User: The target is the KEOPS complex Pcc1-like subunit from Halobacteria, or possibly one domain of it, and the binder is a 121-residue nanobody.

Target sequence: MNADTLQTELEEAGELMVTVEEIDEPLELHLHDAEIGSETITLELADGELVFDLDSVVGYWKHLHSLEDYGL

Starting nanobody: QVQLVETGGGLVQPGGSLRLSCTASGFTFSDSFMNWVRQAPGKGLEWLSGIEPSGKIRYYADSVKGRFTISRDNAKNTLYLQMNSLQPDDTAVYFCARSESEERRFEMDYWGQGTQVTVSS

A model of the two together, with the target as the first chain:
């Protein structure tokens, strides 16, 4: 996975969902909680820190907004 | 027989560094989630860090993030803990431990005997 691509998508959306090898549930990255380095991503947790290699990222997507979110 | 052996402990001055090793045998090390846990004098066990089987995904408690780095070499069946910026309150016995399963990461079934780290001037 390319660091610049992920950084750009995260900056545009403020948040980004990623699928990581060995982690069953998708992770939610927030712009203020995630640091995307050249080879690793650091994610701040409530009681600790998670660090994973960029090449462990299998996929990513942005949150979907429904019509309910817009008050319809 | 499962065996975990820690080495690399010792006496170090404040601000110093140590690298702990844990050599594993008797199980498929490369399939296991591995952990470092410490016990300071008169205190309970404190989980410090964990690492997924691949070595690509690593977890740190707030008390050690930014100072300690967990790693593994699956070809050598060895788990590592690099400890930097050590302070007197890091004085403890340090254990490596195997998680019971991926679903029970904080339930550890095998422990090493521990290695003493003492940070003192």
């Amino acid at each position: 996975m390319n660091a610049d691509t992920l950084q750009t998508e995260l900056e545009e959306a403020g948040e980004l969902m990623v699928t990581v090898e060995e982690i069953d549930e998708p992770l939610e990255l927030h712009l203020h909680d995630a640091e995307i380095g050249s080879e690793t991503i650091t994610l701040e947790l409530a009681d600790g820190e998670l660090v994973f290699d960029l090449d462990s990222v299998v996929g990513y997507w942005k949150h979907l907004h429904s019509l309910e979110d817009y008050g319809l | 027989q499962v065996q975990l052996v820690e080495t690399g402990g010792g006496l170090v001055q404040p601000g110093g560094s140590l690298r702990l090793s844990c050599t594993a045998s008797g199980f498929t090390f490369s399939d296991s989630f591995m952990n470092w846990v410490r016990q300071a004098p008169g205190k309970g066990l404190e989980w410090l860090s964990g690492i997924e089987p691949s070595g690509k995904i690593r977890y740190y408690a707030d008390s050690v993030k930014g100072r300690f780095t967990i790693s593994r070499d699956n070809a050598k069946n060895t788990l590592y803990l690099q400890m930097n910026s050590l302070q007197p309150d890091d004085t403890a016995v340090y254990f490596c431990a195997r998680s019971e399963s991926e679903e029970r990461r904080f339930e550890m079934d095998y422990w090493g005997q521990g290695t003493q780290v003492t940070v003192s001037s």

Where is the binding site?

Advisor: It is an acidic surface comprising the target's loop from Glu21 to Glu25, its strand from Gly48 to Asp53, and neighbouring residues. The nanobody's CDR2 loop and adjoining framework pair with that strand, backbone to backbone. All structures and binding outcomes here are computed, and none has been checked by experiment. Residues are numbered sequentially along each chain, without an antibody numbering scheme.

User: Each round mutates the best design so far. Is p.Ser54Arg with p.Arg58Met an upgrade on the start?

Advisor: No, it is a large predicted downgrade. Binder Ser54 hydrogen-bonds to target Glu22, and binder Arg58 forms a salt bridge with target Asp53, which uncharged methionine cannot replace. The variant has no reliable modelled placement, so its contacts are unknown.

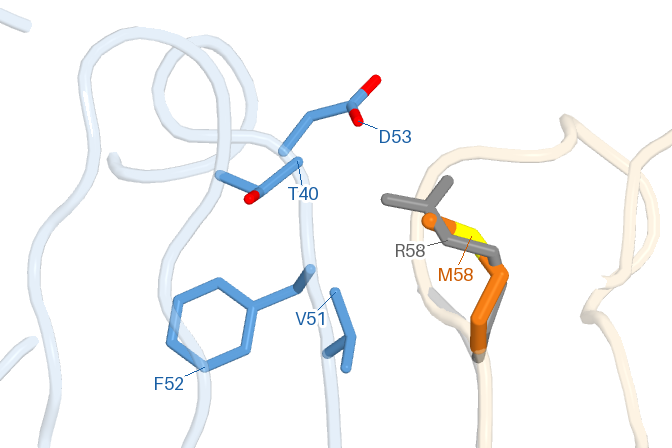
Close-up of p.Arg58Met, with the old side chain in gray, the new one in orange, and target Thr40, Val51, Phe52 and Asp53 in blue. The close-ups each come from a single predicted structure, whose polar contacts are dashed; the text goes by what most predictions agree on, which may be fewer bonds.

User: Does p.Pro53Ala with p.Glu102Ile reduce affinity for the target?

Advisor: No, it raises predicted affinity, and both mutations carry forward. Binder Pro53 only grazes target Glu22, whereas alanine makes a backbone hydrogen bond to it, plausibly because it has the amide hydrogen that proline lacks. Binder position 102, in CDR3, has no stable contact before or after, though shedding negative charge may also help.

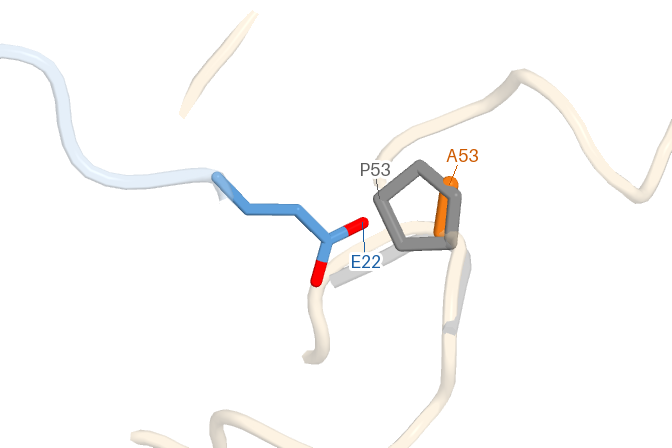
The p.Pro53Ala mutation beside target Glu22.

User: What happens to binding if we go with p.Ser54Met and p.Arg58Lys?

Advisor: Predicted binding gets much weaker, and no dependable pose emerges. Methionine cannot reproduce the serine's side-chain hydrogen bond to target Glu22. Lysine keeps a positive charge for target Asp53, but may lack arginine's reach and geometry.

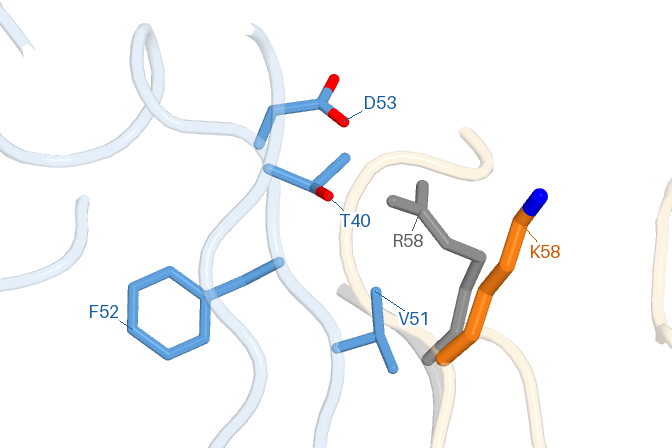
The p.Arg58Lys mutation near target Val51 and Asp53.

User: Is the variant with p.Ser54Arg and p.Lys56Trp worse at binding than the best design so far?

Advisor: Yes, it is predicted to be far worse. Binder Lys56 forms salt bridges with target Glu21 and Asp55, which tryptophan cannot do, and the serine hydroxyl facing target Glu22 goes too. Either loss could matter, but the new pose is too uncertain to interpret.

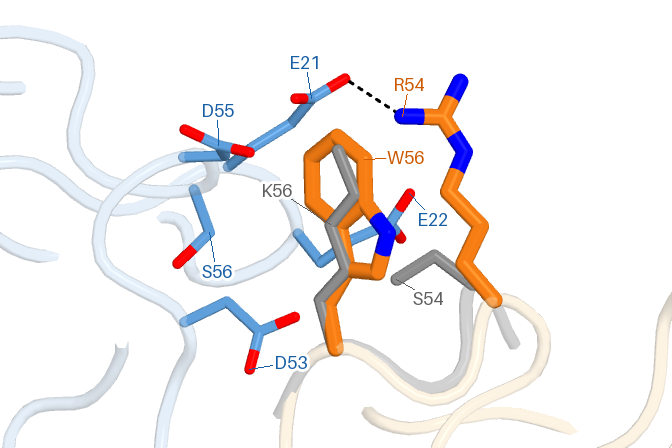
The p.Ser54Arg and p.Lys56Trp mutations with target Glu21, Glu22 and Asp55.

User: With p.Glu52Leu and p.Ser54Asp, would the binder hold on more firmly?

Advisor: No, less firmly, by prediction. Leucine still rests against target Glu22 and removes a negative charge beside it, but aspartate introduces another near target Glu21 and Glu22. That repulsion may outweigh both the relief and a salt bridge gained between binder Lys65 and target Glu44.

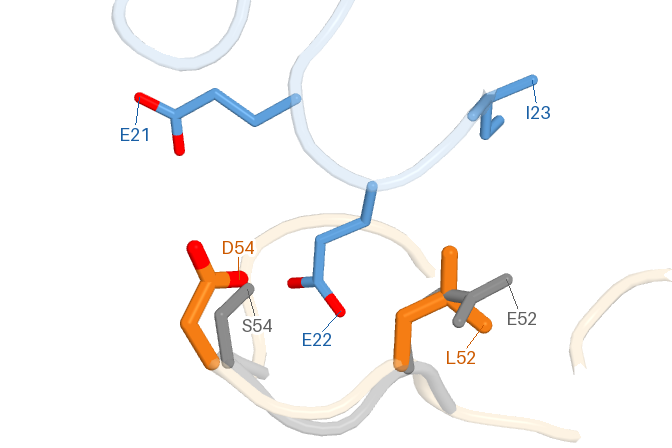
The p.Glu52Leu and p.Ser54Asp mutations beside target Glu21, Glu22 and Ile23.

User: Is binding lower or higher after p.Ser54Glu and p.Arg105Gln?

Advisor: Much lower, as computed. The hydrogen bonds from binder positions 53 and 54 to target Glu22 vanish, and the new glutamate sits near target Glu21, where repulsion is likely. In CDR3, glutamine gives up the arginine's marginal contact with target Asp47.

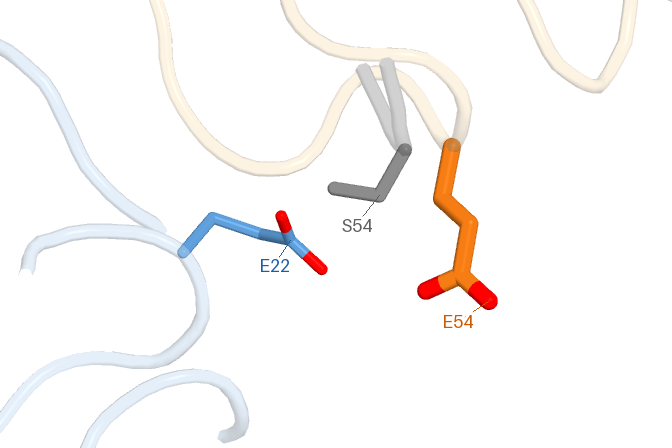
The p.Ser54Glu mutation next to target Glu22.

User: Is p.Arg58Thr with p.Tyr59Lys an upgrade?

Advisor: No, a steep downgrade is predicted, with no trustworthy placement of the binder. Threonine cannot form the salt bridge to target Asp53, and lysine puts a charge where tyrosine lies against hydrophobic target Leu50. Both may contribute.

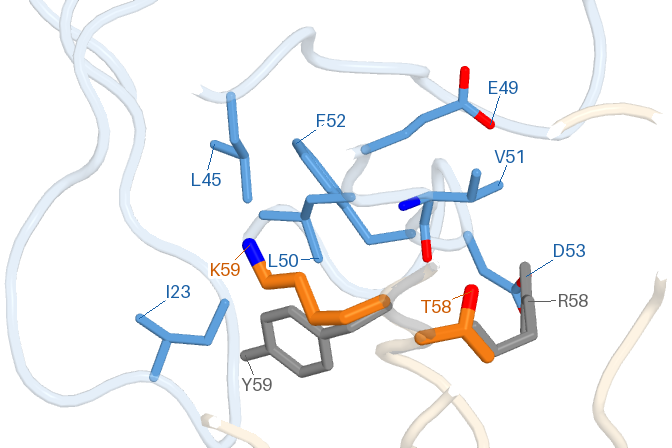
The p.Arg58Thr and p.Tyr59Lys mutations, overlaid on the earlier design's pose, near target Leu50 and Asp53.

User: Do p.Glu52Phe and p.Ile57Asn reduce affinity?

Advisor: No, they leave predicted affinity about as it is, and neither is kept. Phenylalanine removes a negative charge and lies against target Glu22 and Ile23. Asparagine retains contact with target Phe52 but trades the isoleucine's other packing for hydrogen bonds to target Glu22, Ser56 and the Glu21 backbone. Gains and losses may cancel.

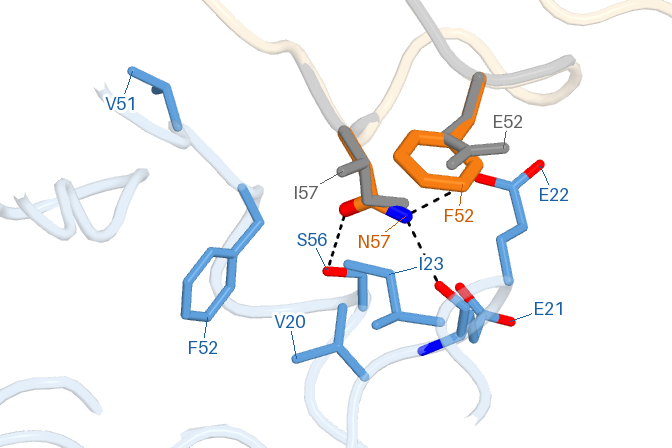
The p.Glu52Phe and p.Ile57Asn mutations among target Glu21, Glu22, Ile23, Phe52 and Ser56.

User: What happens to binding with p.Ser54Ile and p.Tyr59Phe?

Advisor: It is expected to weaken sharply. Isoleucine touches target Glu22, but binder positions 53 and 54 both stop hydrogen-bonding to it. Phenylalanine preserves the contact with target Leu50, making the serine's loss the likelier cause, although this round does not separate the two.

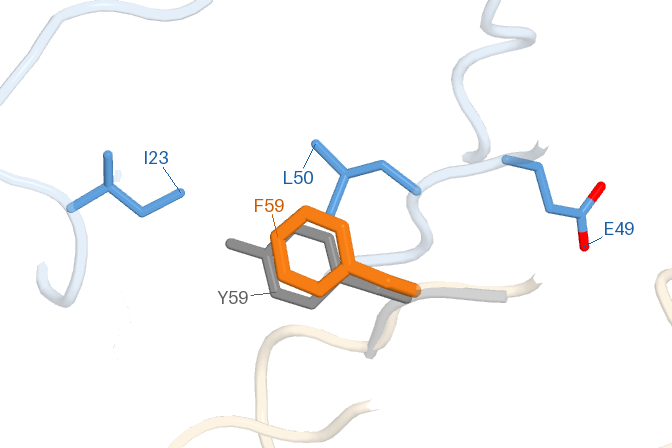
The p.Tyr59Phe mutation with target Ile23, Glu49 and Leu50.

User: Does the variant with p.Ser54Arg and p.Arg58Asp bind worse than the best design so far?

Advisor: Yes, far worse in the prediction, which settles on no clear pose. Aspartate would put a negative charge opposite target Asp53, probably turning attraction into repulsion, while the serine that bonds to target Glu22 is again missing.

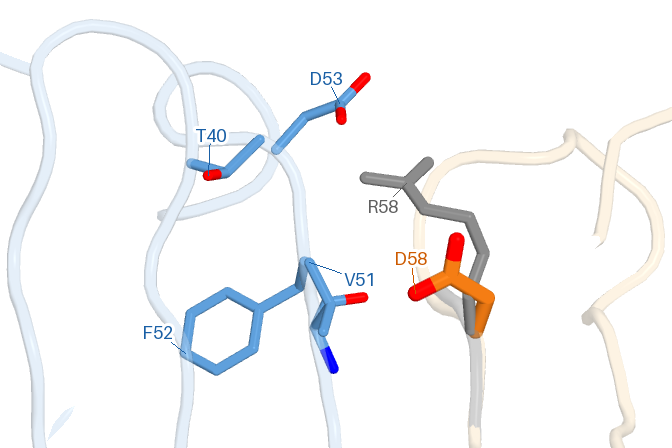
The p.Arg58Asp mutation, overlaid on the earlier design's pose, near target Val51 and Asp53.

User: Would p.Glu52Ala and p.Phe106His give a firmer hold?

Advisor: Yes, the modelled hold is firmer, and both mutations join the best design so far. Alanine scarcely reaches target Glu22, so it gives up packing but presumably relieves repulsion between the two glutamates. Binder Tyr59 and Tyr60 also gain contacts with target Leu45 and Glu49, respectively. Binder position 106 makes no lasting contact with either side chain, and its share is unknown.

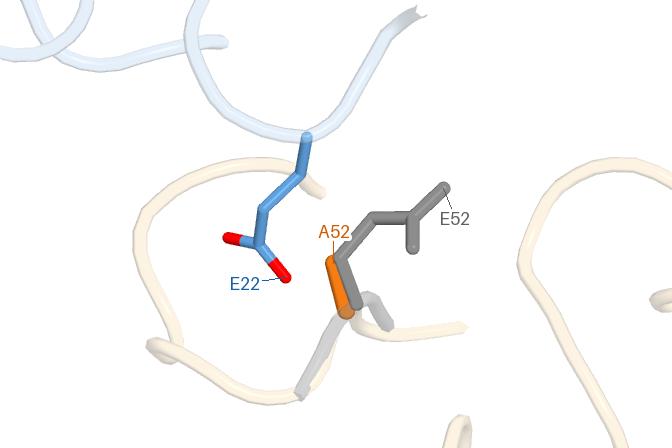
The p.Glu52Ala mutation beside target Glu22.

User: Is binding lower or higher after p.Ile57Phe and p.Arg58Ile?

Advisor: Predicted binding is far lower. Phenylalanine touches more of the target, adding Glu21, Leu50, Phe52 and Ser56. However, the new isoleucine keeps only the backbone bond to target Val51, losing the bridge to target Asp53, and binder Lys56 loses its salt bridges too. Extra packing apparently cannot make up for those charge pairs.

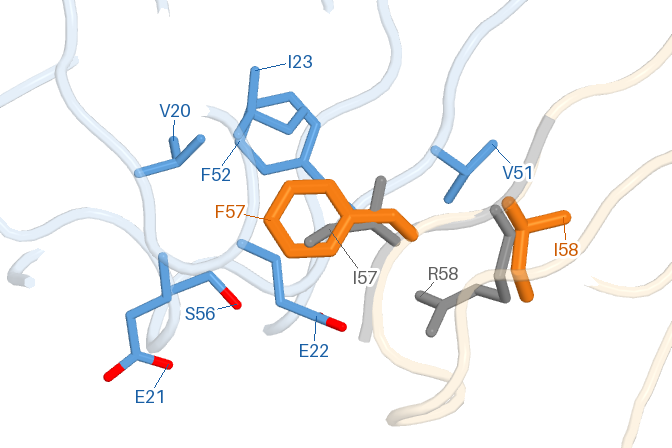
The p.Ile57Phe and p.Arg58Ile mutations among target Val20, Ile23, Val51 and Phe52.

User: Is p.Lys56His with p.Tyr59Asn an upgrade?

Advisor: No, it is a predicted downgrade. Histidine keeps the backbone pairing with target Asp53 and adds a hydrogen bond there, but forfeits the salt bridges to target Glu21 and Asp55, probably because it is mostly uncharged. Asparagine still touches target Leu50 but no longer reaches target Leu45.

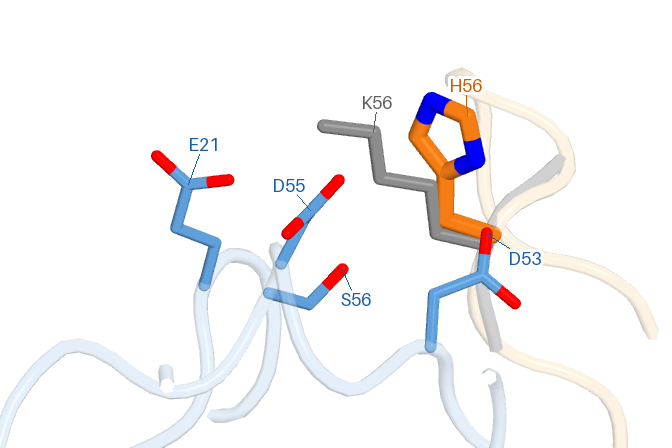
The p.Lys56His mutation near target Glu21, Asp53 and Asp55.

User: Do p.Ile57Tyr and p.Arg58His reduce affinity?

Advisor: Yes, they greatly reduce computed affinity. Tyrosine packs broadly and hydrogen-bonds to the backbone of target Glu21, but histidine loses the salt bridge to target Asp53. Binder Ala53 and Ser54 also lose their backbone bonds to target Glu22, perhaps because the bulky tyrosine shifts the loop.

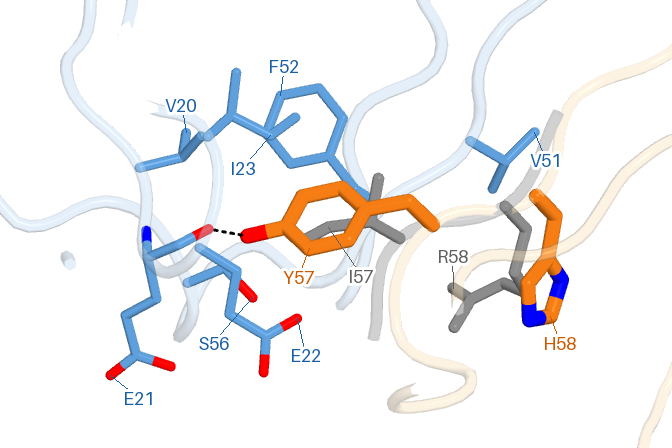
The p.Ile57Tyr and p.Arg58His mutations with target Glu21, Glu22, Val51 and Phe52.

User: What happens if we go with p.Ile57Arg and p.Arg58Lys?

Advisor: Modelled binding gets much weaker, and the binder's placement becomes uncertain. Arginine may fit poorly where binder Ile57 meets hydrophobic target Val20 and Ile23, and lysine may be a poorer partner for target Asp53. Added positive charge does not seem sufficient, even on this acidic surface.

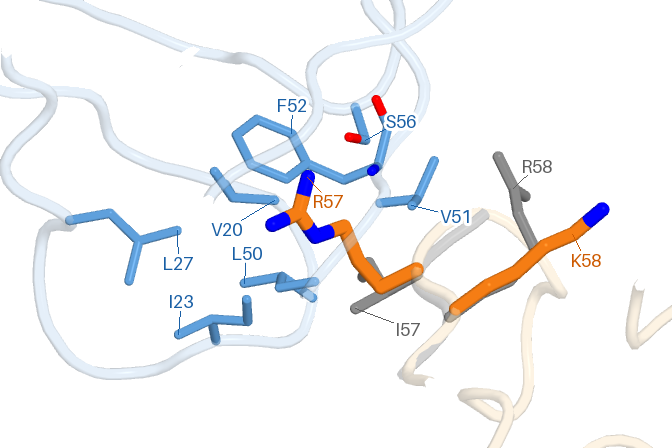
The p.Ile57Arg and p.Arg58Lys mutations, overlaid on the earlier design's pose, near target Val20, Ile23 and Val51.

User: Is the variant with p.Lys56Trp alone worse at binding than the best design so far?

Advisor: Yes, it is predicted to be worse. Tryptophan keeps the backbone bond to target Asp53 and lies against target Asp55 and Ser56, but the lysine's salt bridges disappear. Binder Tyr59 gains contacts around target Asp47 and Gly48 as binder Asp62 loses its own there. This single mutation suggests that charge serves binder position 56 better than bulk.

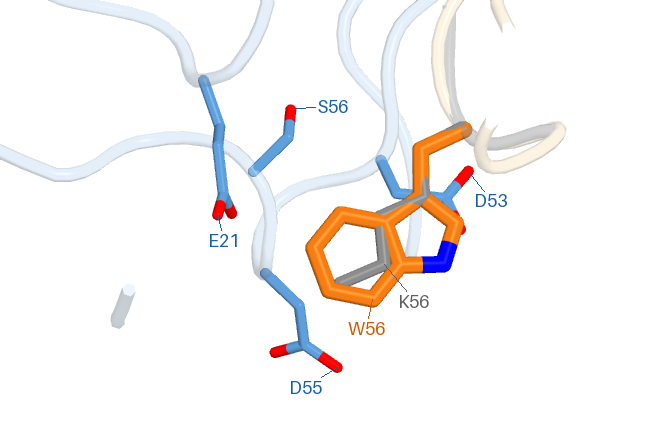
The p.Lys56Trp mutation among target Glu21, Asp53, Asp55 and Ser56.

User: Would the binder hold on more firmly with p.Arg58Tyr and p.Tyr59Phe?

Advisor: No, it is expected to hold less firmly. The new tyrosine keeps the backbone bond to target Val51 and leans on that residue, while phenylalanine retains target Leu50 but loses Leu45. The likelier cost is the loss of salt bridges from binder position 58 to target Asp53 and from binder Lys56 to target Glu21.

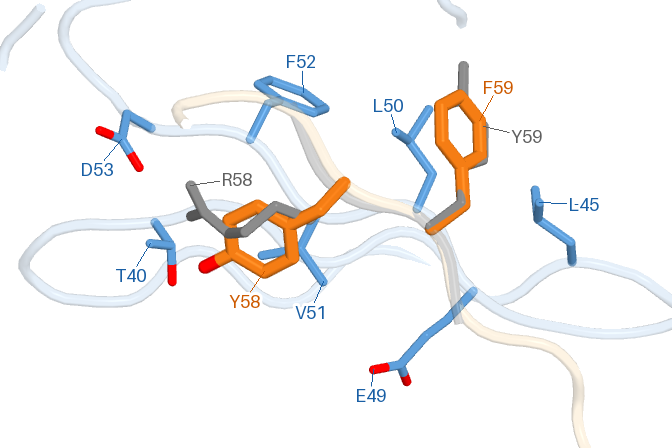
The p.Arg58Tyr and p.Tyr59Phe mutations near target Leu45, Leu50, Val51 and Asp53.

User: Is binding lower or higher after p.Ser54Asn and p.Tyr59Asp?

Advisor: Much lower, according to the prediction. Asparagine hydrogen-bonds to target Glu21 and Glu22, and aspartate still touches target Leu50 while losing Leu45, so the contacts do not readily explain a drop this large. Placing a negative charge against a leucine on an acidic surface may be costly.

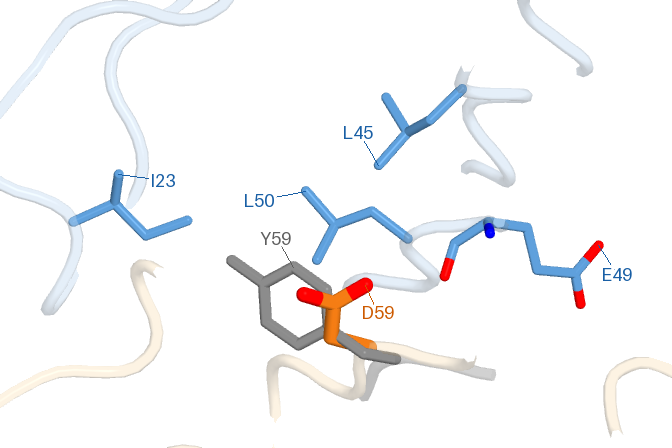
The p.Tyr59Asp mutation beside target Leu45, Glu49 and Leu50.

User: Is p.Tyr59Val an upgrade?

Advisor: Yes, it is a predicted upgrade, and it is kept. Valine only brushes target Glu49 and Leu50, where tyrosine rests against target Leu45 and Leu50, so local packing does not explain the gain. Elsewhere, binder Ala52 settles against target Glu22, and binder Glu103 hydrogen-bonds to the backbone of target Asp24. A smaller, strand-favoring side chain may let the binder seat better.

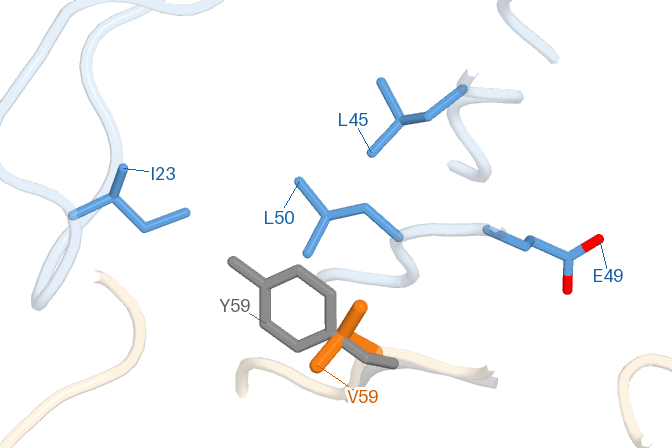
The p.Tyr59Val mutation beside target Leu45, Glu49 and Leu50.

User: Which design is best overall?

Advisor: The one carrying p.Glu52Ala, p.Pro53Ala, p.Tyr59Val, p.Glu102Ile and p.Phe106His. It is predicted to bind far better than the start, and its interface is modelled with confidence.

Its sequence: QVQLVETGGGLVQPGGSLRLSCTASGFTFSDSFMNWVRQAPGKGLEWLSGIAASGKIRVYADSVKGRFTISRDNAKNTLYLQMNSLQPDDTAVYFCARSESIERRHEMDYWGQGTQVTVSS

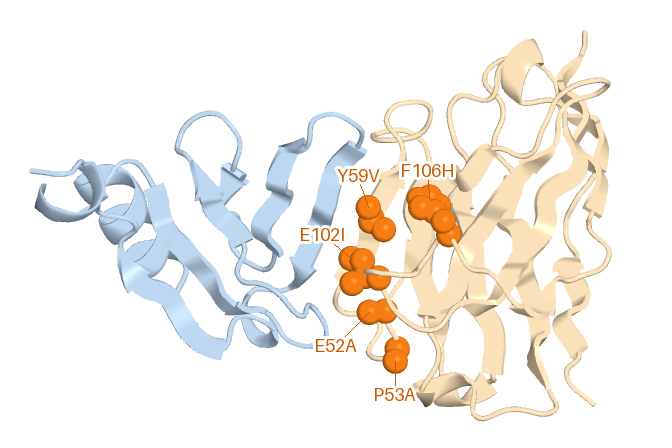
The whole final complex, with the target in pale blue, the binder in pale orange, and side chains that differ from the start as orange spheres.

User: What does this target want from a binder?

Advisor: The predictions favor a binder that pairs with the target's strand and places positive charges precisely. Binder Lys56, Arg58 and Tyr60 make backbone bonds to target Asp53, Val51 and Glu49, respectively. Salt bridges join binder Lys56 to target Glu21 and Asp55, binder Arg58 to target Asp53, and binder Lys65 to target Glu44.

Around target Glu22, they favor small, uncharged binder residues: alanine at 52, alanine with its free backbone amide at 53, and serine at 54. Isoleucine at binder position 57 suits target Ile23 and Phe52, though asparagine is tolerated alongside p.Glu52Phe. Valine is preferred to tyrosine at binder position 59. CDR3 adds contacts through binder Ile102 and Glu103, which meet target Ile23 and Asp24.

The predictions argue against acidic residues in CDR2 and against trading its salt bridges for bulk. Every round that replaces binder Ser54, Lys56 or Arg58 lowers predicted binding, so they favor keeping all three, although only Lys56 is tested on its own.